# Edits to a nanobody against a Pseudomonas syringae TUDOR domain protein

A loop methionine, next in the chain to a strand phenylalanine, marks a hydrophobic patch on the target, the hypervirulence associated TUDOR domain-containing protein of the Pseudomonas syringae group. The binder is a 125-residue nanobody. All structures and binding outcomes described here are computed, not measured.

Target sequence: MTTAFNVGDAVRWNSEAGEIHGKVSKVHVKDVTFMGKHRPASKDAPQYEVKSDKTGHSALHHEGALEHA

Starting binder sequence: QVQLQESGGGLVQAGGSLRLSCAASGHTFSIEVTGWFRQAPGKEREFVGAIDWSGADTSYADSVKDRFTISRDNAKNTVYLEMNNLKPEDTAVYYCAASRDLFIDVRSASKYDYWGQGTQVTVSS

Computed backbone of the complex, before any changes:
Amino acid sequence: MTTAFNVGDAVRWNSEAGEIHGKVSKVHVKDVTFMGKHRPASKDAPQYEVKSDKTGHSALHHEGALEHA
Amino acid sequence: QVQLQESGGGLVQAGGSLRLSCAASGHTFSIEVTGWFRQAPGKEREFVGAIDWSGADTSYADSVKDRFTISRDNAKNTVYLEMNNLKPEDTAVYYCAASRDLFIDVRSASKYDYWGQGTQVTVSS
């Protein structure tokens, strides 16, 4: 199984503060708890932990929210 | 390197409202999660709720869900706890806390790196 993004990939995504550039830090292919809530994840629909290059802040996004940078 | 200061506590009648503030200073960009906890005399510290750095995600203890709201003002480096329909069992010292790690069990006090000194909330009948 190949995911669209891999750990270490340079990515970009949008936030309320604007476009963020960072890297994938982890790929979830099973459901994950995030901020006390379940987030569904599977091999076909992973959830990606990402970390901003500029601020170091983390986020969790599905494939459709990320682009290769 | 991060300092947290709560304010807004006080005495309020049952059914009333209060808004607490948690002002952060220092290396505030390192904060990923801000949580609110409370502790009544003779009881263990209890999770109230949490908000992530972006403000997009929140979590609440069942006992306060639908009565309390957490929000943040990024321009002021401040997180708020808006408490509505207050009950005598909400009486406690309220603490804000901050973690440098987003992917923690937000309900666990031991996961938080920085703590404020607390502010007393007293709800009278």
């Amino acid at each position: 199984m190949t995911t669209a993004f891999n750990v270490g990939d340079a990515v970009r995504w949008n936030s309320e503060a604007g476009e963020i550039h960072g890297k994938v830090s982890k790929v979830h292919v099973k459901d994950v708890t995030f901020m006390g809530k379940h987030r569904p994840a599977s091999k076909d629909a992973p959830q990606y932990e990402v970390k901003s290059d500029k601020t170091g802040h983390s986020a969790l996004h599905h494939e459709g929210a990320l682009e290769h940078a | 390197q991060v300092q947290l200061q709560e304010s807004g506590g006080g005495l309020v009648q049952a059914g009333g409202s209060l808004r607490l503030s948690c002002a952060a200073s220092g290396h505030t960009f390192s904060i990923e999660v801000t949580g609110w906890f409370r502790q009544a005399p003779g009881k263990e510290r209890e999770f109230v709720g949490a908000i992530d750095w972006s403000g997009a995600d929140t979590s609440y203890a069942d006992s306060v869900k639908d009565r309390f709201t957490i929000s943040r003002d990024n321009a002021k480096n401040t997180v708020y706890l808006e408490m509505n329909n207050l009950k005598p069992e909400d009486t406690a010292v309220y603490y804000c806390a901050a973690s440098r790690d987003l992917f923690i069990d937000v309900r666990s006090a031991s996961k938080y790196d920085y703590w404020g000194q607390g502010t007393q909330v007293t709800v009278s009948s």

Numbering runs sequentially along each chain and follows no antibody scheme. At the start, the binder's CDR1 hydrogen bonds to target H57 and S58. CDR2 lies against target F34, M35 and H57, while CDR3 covers target F34, M35, E49, S58 and L60. Each variant is made from the best design so far and compared with it.

## F29->S + T58->S + F103->V

For binding to the target, F29->S + T58->S + F103->V is predicted to be beneficial. In CDR3, F103 lies against target F34, E49, S58 and L60; the smaller valine keeps E49 and L60 and meets H28 and V32. The serines at CDR1 position 29 and CDR2 position 58 give up backbone hydrogen bonds to target H57 and K37, respectively.

Elsewhere, the backbone of binder I31 replaces the E32 side chain in bonding to target H57, and binder L102 reaches target A59. No single edit can be credited from this variant, and all three are carried forward.

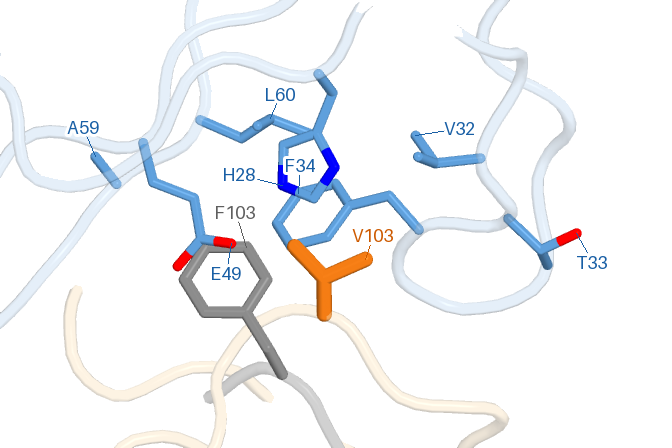
F103->V among target H28, V32, F34, E49 and L60, with the old side chain gray, the new one orange and target residues blue. Dashes in these pictures mark polar contacts in a single prediction; the discussion ignores those that don't recur across predictions.

## S59->A

The S59->A substitution is predicted to be neutral with respect to affinity. This CDR2 serine only grazes target M35 and G36, and alanine still grazes M35. The hydroxyl appears to contribute little, and S59 stays.

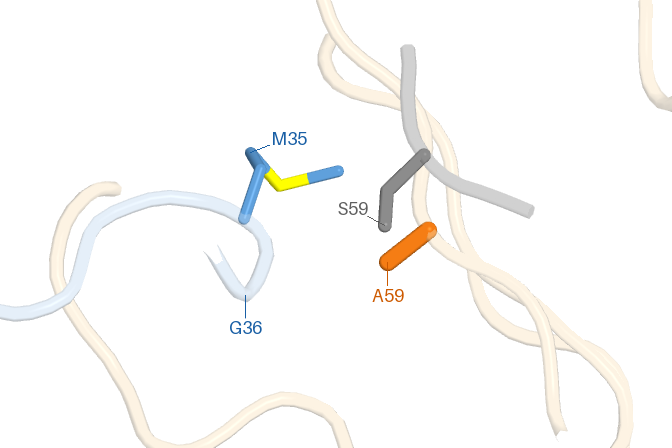
S59->A beside target M35 and G36.

## S54->G

The binder with S54->G is a far stronger predicted hit than the best design so far. Serine at this CDR2 position has no persistent target contact, whereas glycine comes lightly against target H57, S58 and A59. Binder L102 gains target E49 and binder V103 gains target F34, although binder V33 leaves target M35 and binder W53 loses a hydrogen bond to target H57.

Removing the side chain may let CDR2 approach the strand more closely, or adopt a backbone shape that suits glycine. The edit is carried forward.

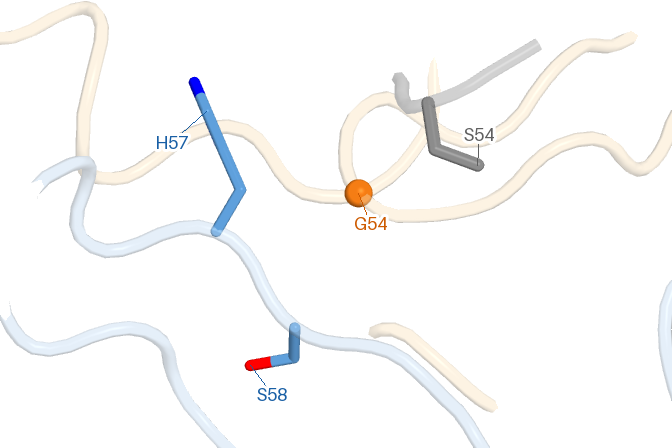
S54->G near target H57 and S58.

## D52->M

With D52->M, the binder is expected to bind far more loosely. The CDR2 aspartate makes only slight contact with target F34 and M35, yet the methionine variant has no reliably modelled pose. Such slight contacts do not explain the loss; the short aspartate may help shape its own loop. D52 stays.

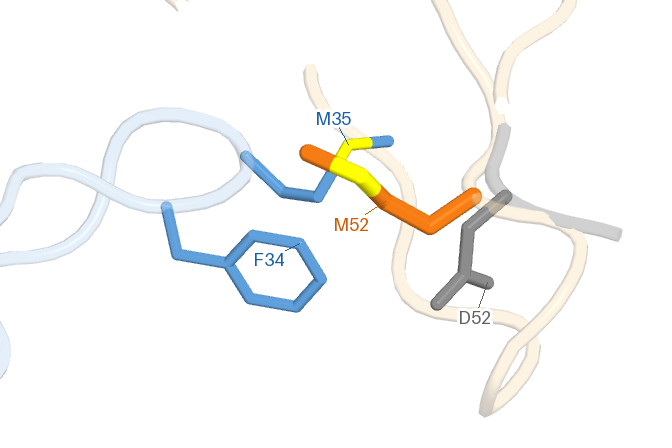
D52->M near target F34 and M35, with the variant laid onto the earlier design's pose.

## E32->A

For target binding, E32->A is predicted to be harmful. In CDR1, E32 forms a salt bridge with target K51, rests against target S58, and hydrogen bonds to both that serine's backbone and its side chain. Alanine can supply none of this polar bonding and makes no lasting contact.

Binder V33 and D52 gain contact with target M35, and D52 with F34 too, while binder V103 loses F34. The new contacts apparently fail to compensate, and E32 stays.

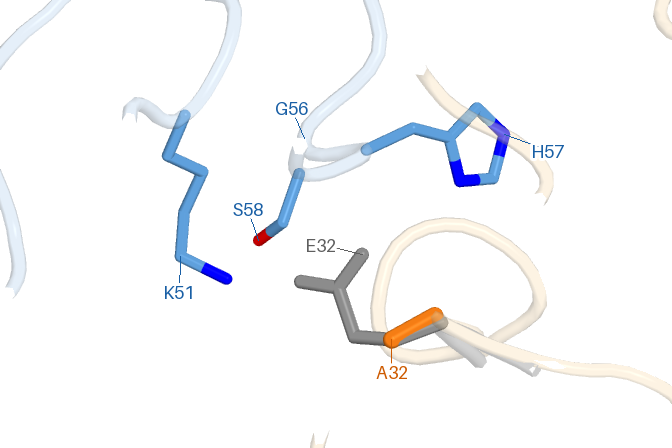
E32->A beside target K51, G56, H57 and S58.

## E32->H + A50->S + A56->M

The E32->H + A50->S + A56->M substitutions sharply reduce predicted affinity, and the complex cannot be modelled with confidence. Histidine removes the carboxylate that pairs with target K51 and S58. In CDR2, A50 only brushes target M35 and A56 has no stable contact. Position 32 is a plausible cause, but the other edits may contribute. None is kept.

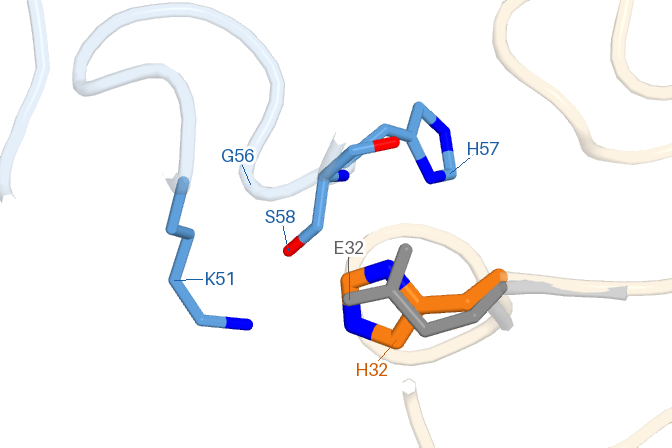
E32->H near target K51, H57 and S58, with the variant laid onto the earlier design's pose.

## G54->D

The binder with G54->D is a far weaker predicted hit. Glycine's light contact with target H57, S58 and A59 disappears, and binder L102 loses target E49. Aspartate thus behaves like the original serine, which suggests that a side chain here hinders close approach whether or not it is charged. G54 stays.

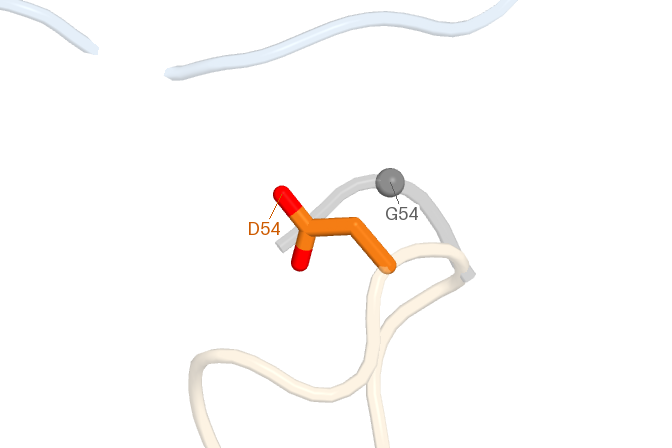
G54->D with the old binder laid onto the new pose and no target residue close enough to be drawn.

## I31->M + E32->L + L102->F

With I31->M + E32->L + L102->F, predicted binding is much looser, and no dependable pose emerges. Beforehand, the backbone of binder I31 bonds to target H57, and binder L102 nestles among target F34, E49, S58, A59 and L60. Phenylalanine may be too bulky for that space, and leucine at 32 cannot reproduce glutamate's polar bonds. The effects cannot be separated, and no edit is kept.

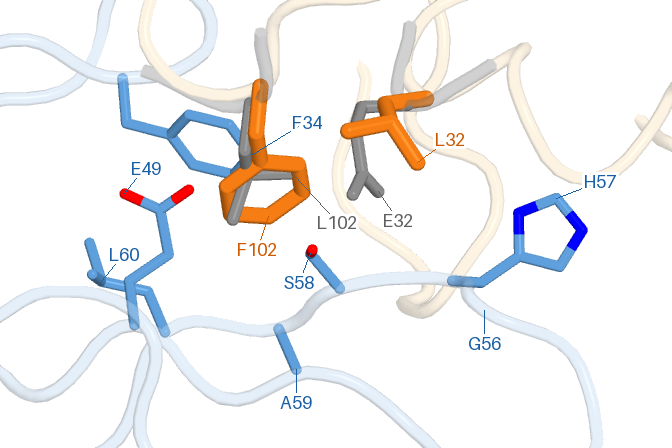
L102->F and E32->L near target F34, E49, H57, S58 and L60.

## V106->P

For binding to the target, V106->P is computed to be detrimental. Valine and proline both just skim target M35, so the contacts do not account for the difference. Proline restricts the backbone and removes an amide hydrogen, which could disturb the shape of CDR3. V106 stays.

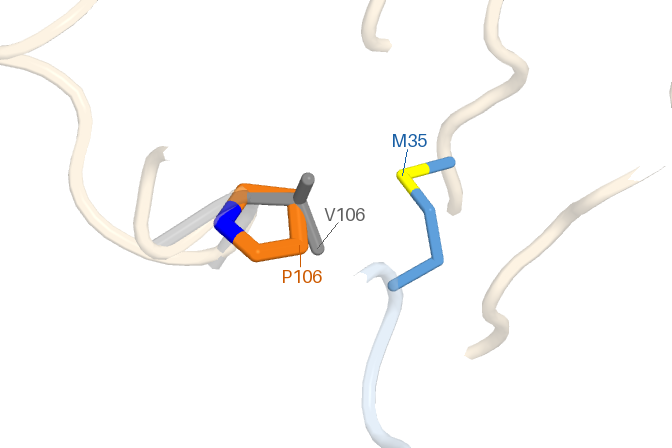
V106->P beside target M35.

## S29->F

The S29->F substitution lowers predicted affinity. It restores the starting CDR1 residue, but the earlier backbone hydrogen bond to target H57 does not return. Both side chains only graze target T55, G56 and H57, leaving the cause unclear. The result does isolate a preference for serine over phenylalanine in this background, and S29 stays.

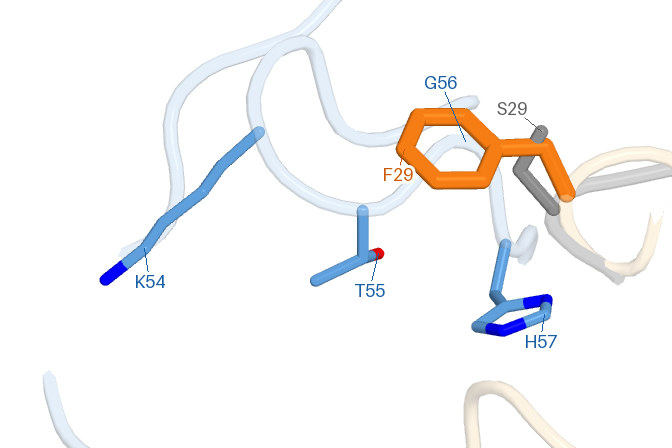
S29->F near target K54, T55, G56 and H57.

## D57->M

The binder with D57->M is a much weaker predicted hit. In CDR2, D57 lies against target F34 and M35 and forms a salt bridge with target R39. Methionine might seem suited to the hydrophobic pair, but it is longer and cannot balance the arginine's charge, and the variant has no trustworthy pose. Charge, compact size or both probably matter, and D57 stays.

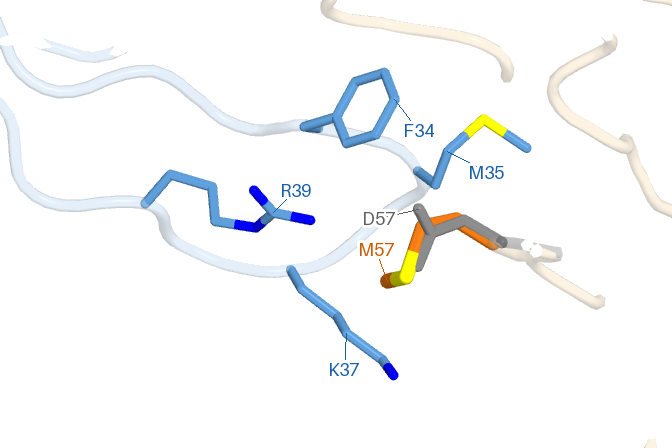
D57->M near target F34, M35, K37 and R39, with the variant laid onto the earlier design's pose.

## E32->Y

With E32->Y, the binder is predicted to hold the target far more loosely. Tyrosine still rests against target S58, but its hydrogen bonds to that residue are gone, and the salt bridge with target K51 becomes a hydrogen bond. Binder I31 also loses its backbone bond to target H57.

Binder G54 gains a backbone-to-backbone bond with target S58, and binder R72 a salt bridge with target E16. These changes suggest that the ring shifts the binder into a less favorable fit. E32 stays.

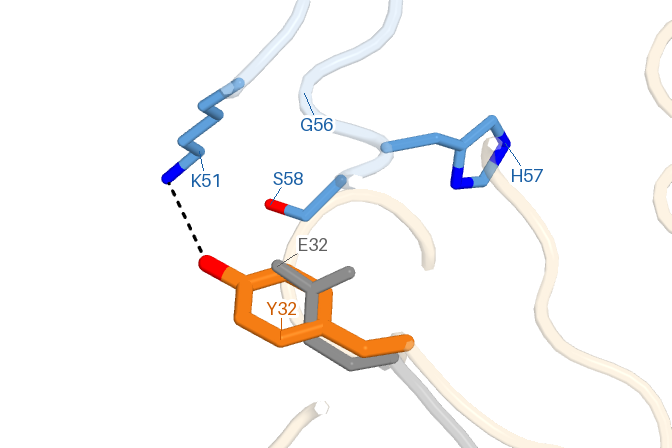
E32->Y beside target K51, G56, H57 and S58.

## E32->A + D52->E + V103->F

For target binding, E32->A + D52->E + V103->F is predicted to be very harmful, and the pose becomes uncertain. The variant removes the polar bonds of binder E32, lengthens the acid at 52, and puts a ring where valine fits among target H28, V32, F34, E49 and L60. E32->A alone costs less, so one or both of the other edits probably add to the loss. None is kept.

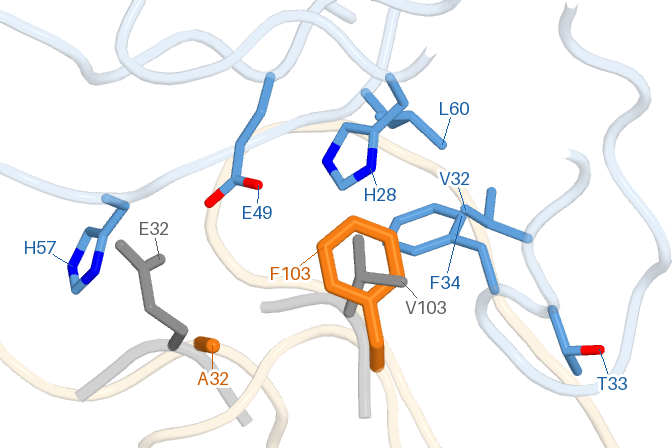
V103->F and E32->A near target H28, V32, F34, E49, H57 and L60.

## D52->E + G54->F + D57->N

The D52->E + G54->F + D57->N substitutions greatly reduce predicted affinity and leave no credible pose. All lie in CDR2. Glutamate adds length near target F34 and M35, phenylalanine adds bulk where glycine approaches target H57 to A59, and asparagine removes the charge that pairs with target R39. Any of them could be responsible, and none is kept.

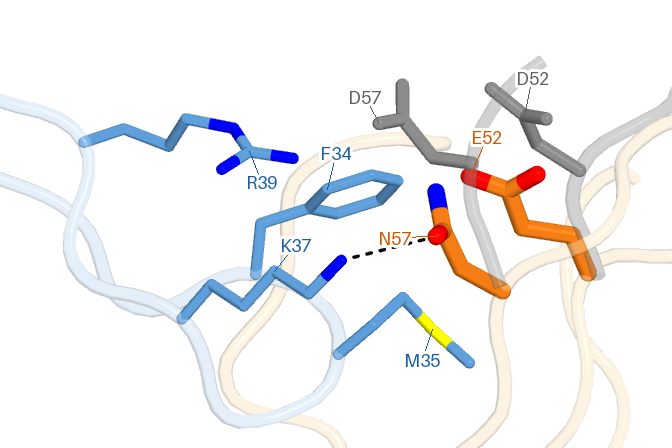
D57->N and D52->E near target F34, M35, K37 and R39.

## T28->N + S29->N + S58->Y

The binder with T28->N + S29->N + S58->Y is a far weaker predicted hit and cannot be placed reliably. The replaced residues are peripheral: binder T28 brushes target H57, binder S29 brushes target T55 to H57, and binder S58 brushes target M35. These light contacts do not explain so large a loss. The edits are dropped.

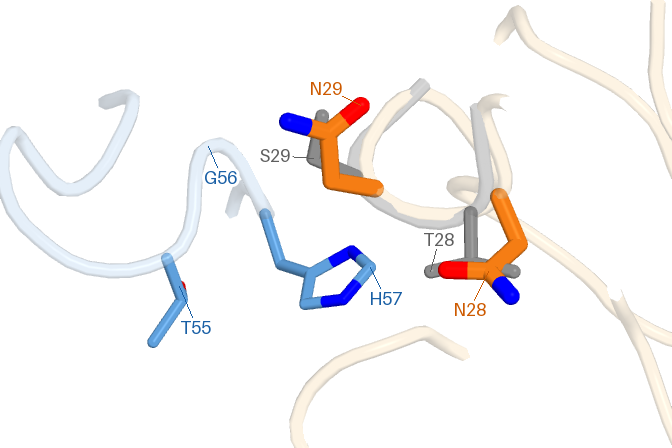
S29->N and T28->N near target T55, G56 and H57, with the variant laid onto the earlier design's pose.

## E32->D

With E32->D, expected binding is far looser, and no pose is well defined. Aspartate keeps the charge but is one methylene shorter, so it may be unable to reach target K51 and S58 together. The loss exceeds that with alanine, suggesting that a misplaced carboxylate costs more than an absent one. E32 stays.

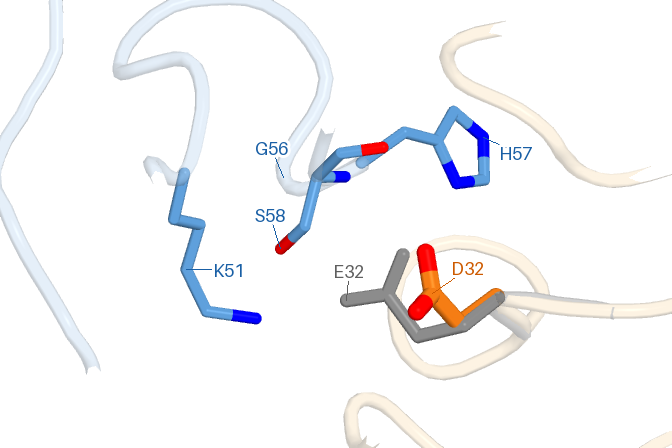
E32->D near target K51, H57 and S58, with the variant laid onto the earlier design's pose.

## S58->R

For binding to the target, S58->R is predicted to be inconsequential. At this CDR2 position, serine and arginine both make only glancing contact with target M35. The long, charged side chain finds no partner on the target and probably points into solvent. Binder S58 stays.

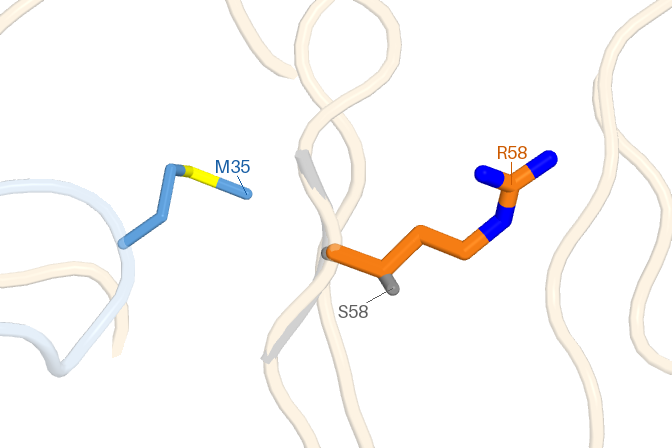
S58->R beside target M35.

## A56->E

The A56->E substitution enhances predicted affinity. Alanine at this CDR2 position has no consistent contact, whereas glutamate reaches a target loop, lies against E16 and hydrogen bonds to its backbone. This brings two negative charges close together, but the added bond and contact appear to outweigh the repulsion. The edit is carried forward.

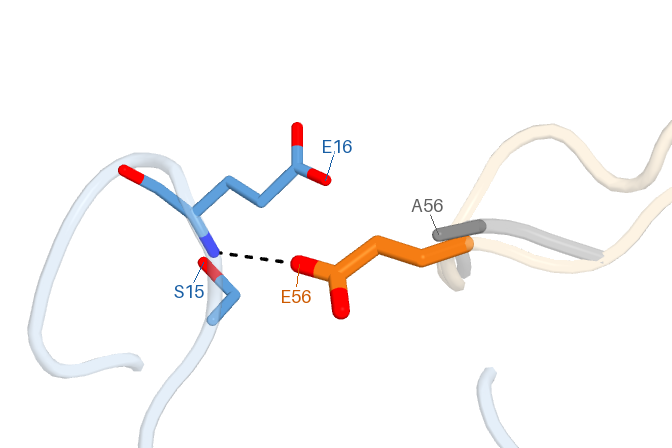
A56->E beside target S15 and E16.

## The resulting design

The best design overall carries F29->S + S54->G + A56->E + T58->S + F103->V. Its predicted binding is far better than that of the starting binder, and its interface is modelled with confidence.

Final binder sequence: QVQLQESGGGLVQAGGSLRLSCAASGHTSSIEVTGWFRQAPGKEREFVGAIDWGGEDSSYADSVKDRFTISRDNAKNTVYLEMNNLKPEDTAVYYCAASRDLVIDVRSASKYDYWGQGTQVTVSS

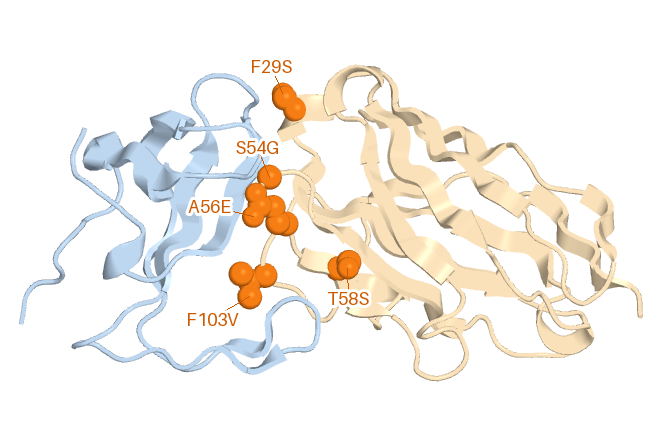
The whole final complex, with the target pale blue, the binder pale orange and the side chains that differ from the start as orange spheres.

## What the predictions favor for this target

The predictions favor aliphatic CDR3 residues on the target's strands: binder L102 against target F34, E49 and S58 to L60, and binder V103 against target H28, V32, F34, E49 and L60. Phenylalanine at either position appears only in less favorable designs, though it is never tested as a single edit.

In CDR1, they favor glutamate at 32, bonded to target S58, alongside the backbone bond from binder I31 to target H57. In CDR2, they favor glycine at 54, glutamate at 56 reaching the backbone of target E16, and aspartates at 52 and 57. Binder D57 lies against target F34 and M35, and binder W53 against target H57. The salt bridges from binder E32 to target K51 and binder D57 to target R39 are not among the final model's contacts, so shape may matter as much as charge.

The changes to avoid are shortening, enlarging or neutralizing binder E32, adding a side chain at 54, and placing methionine at 52 or 57, phenylalanine at 29 or proline at 106. Arginine at binder position 58 and alanine at 59 are tolerated, with no predicted gain.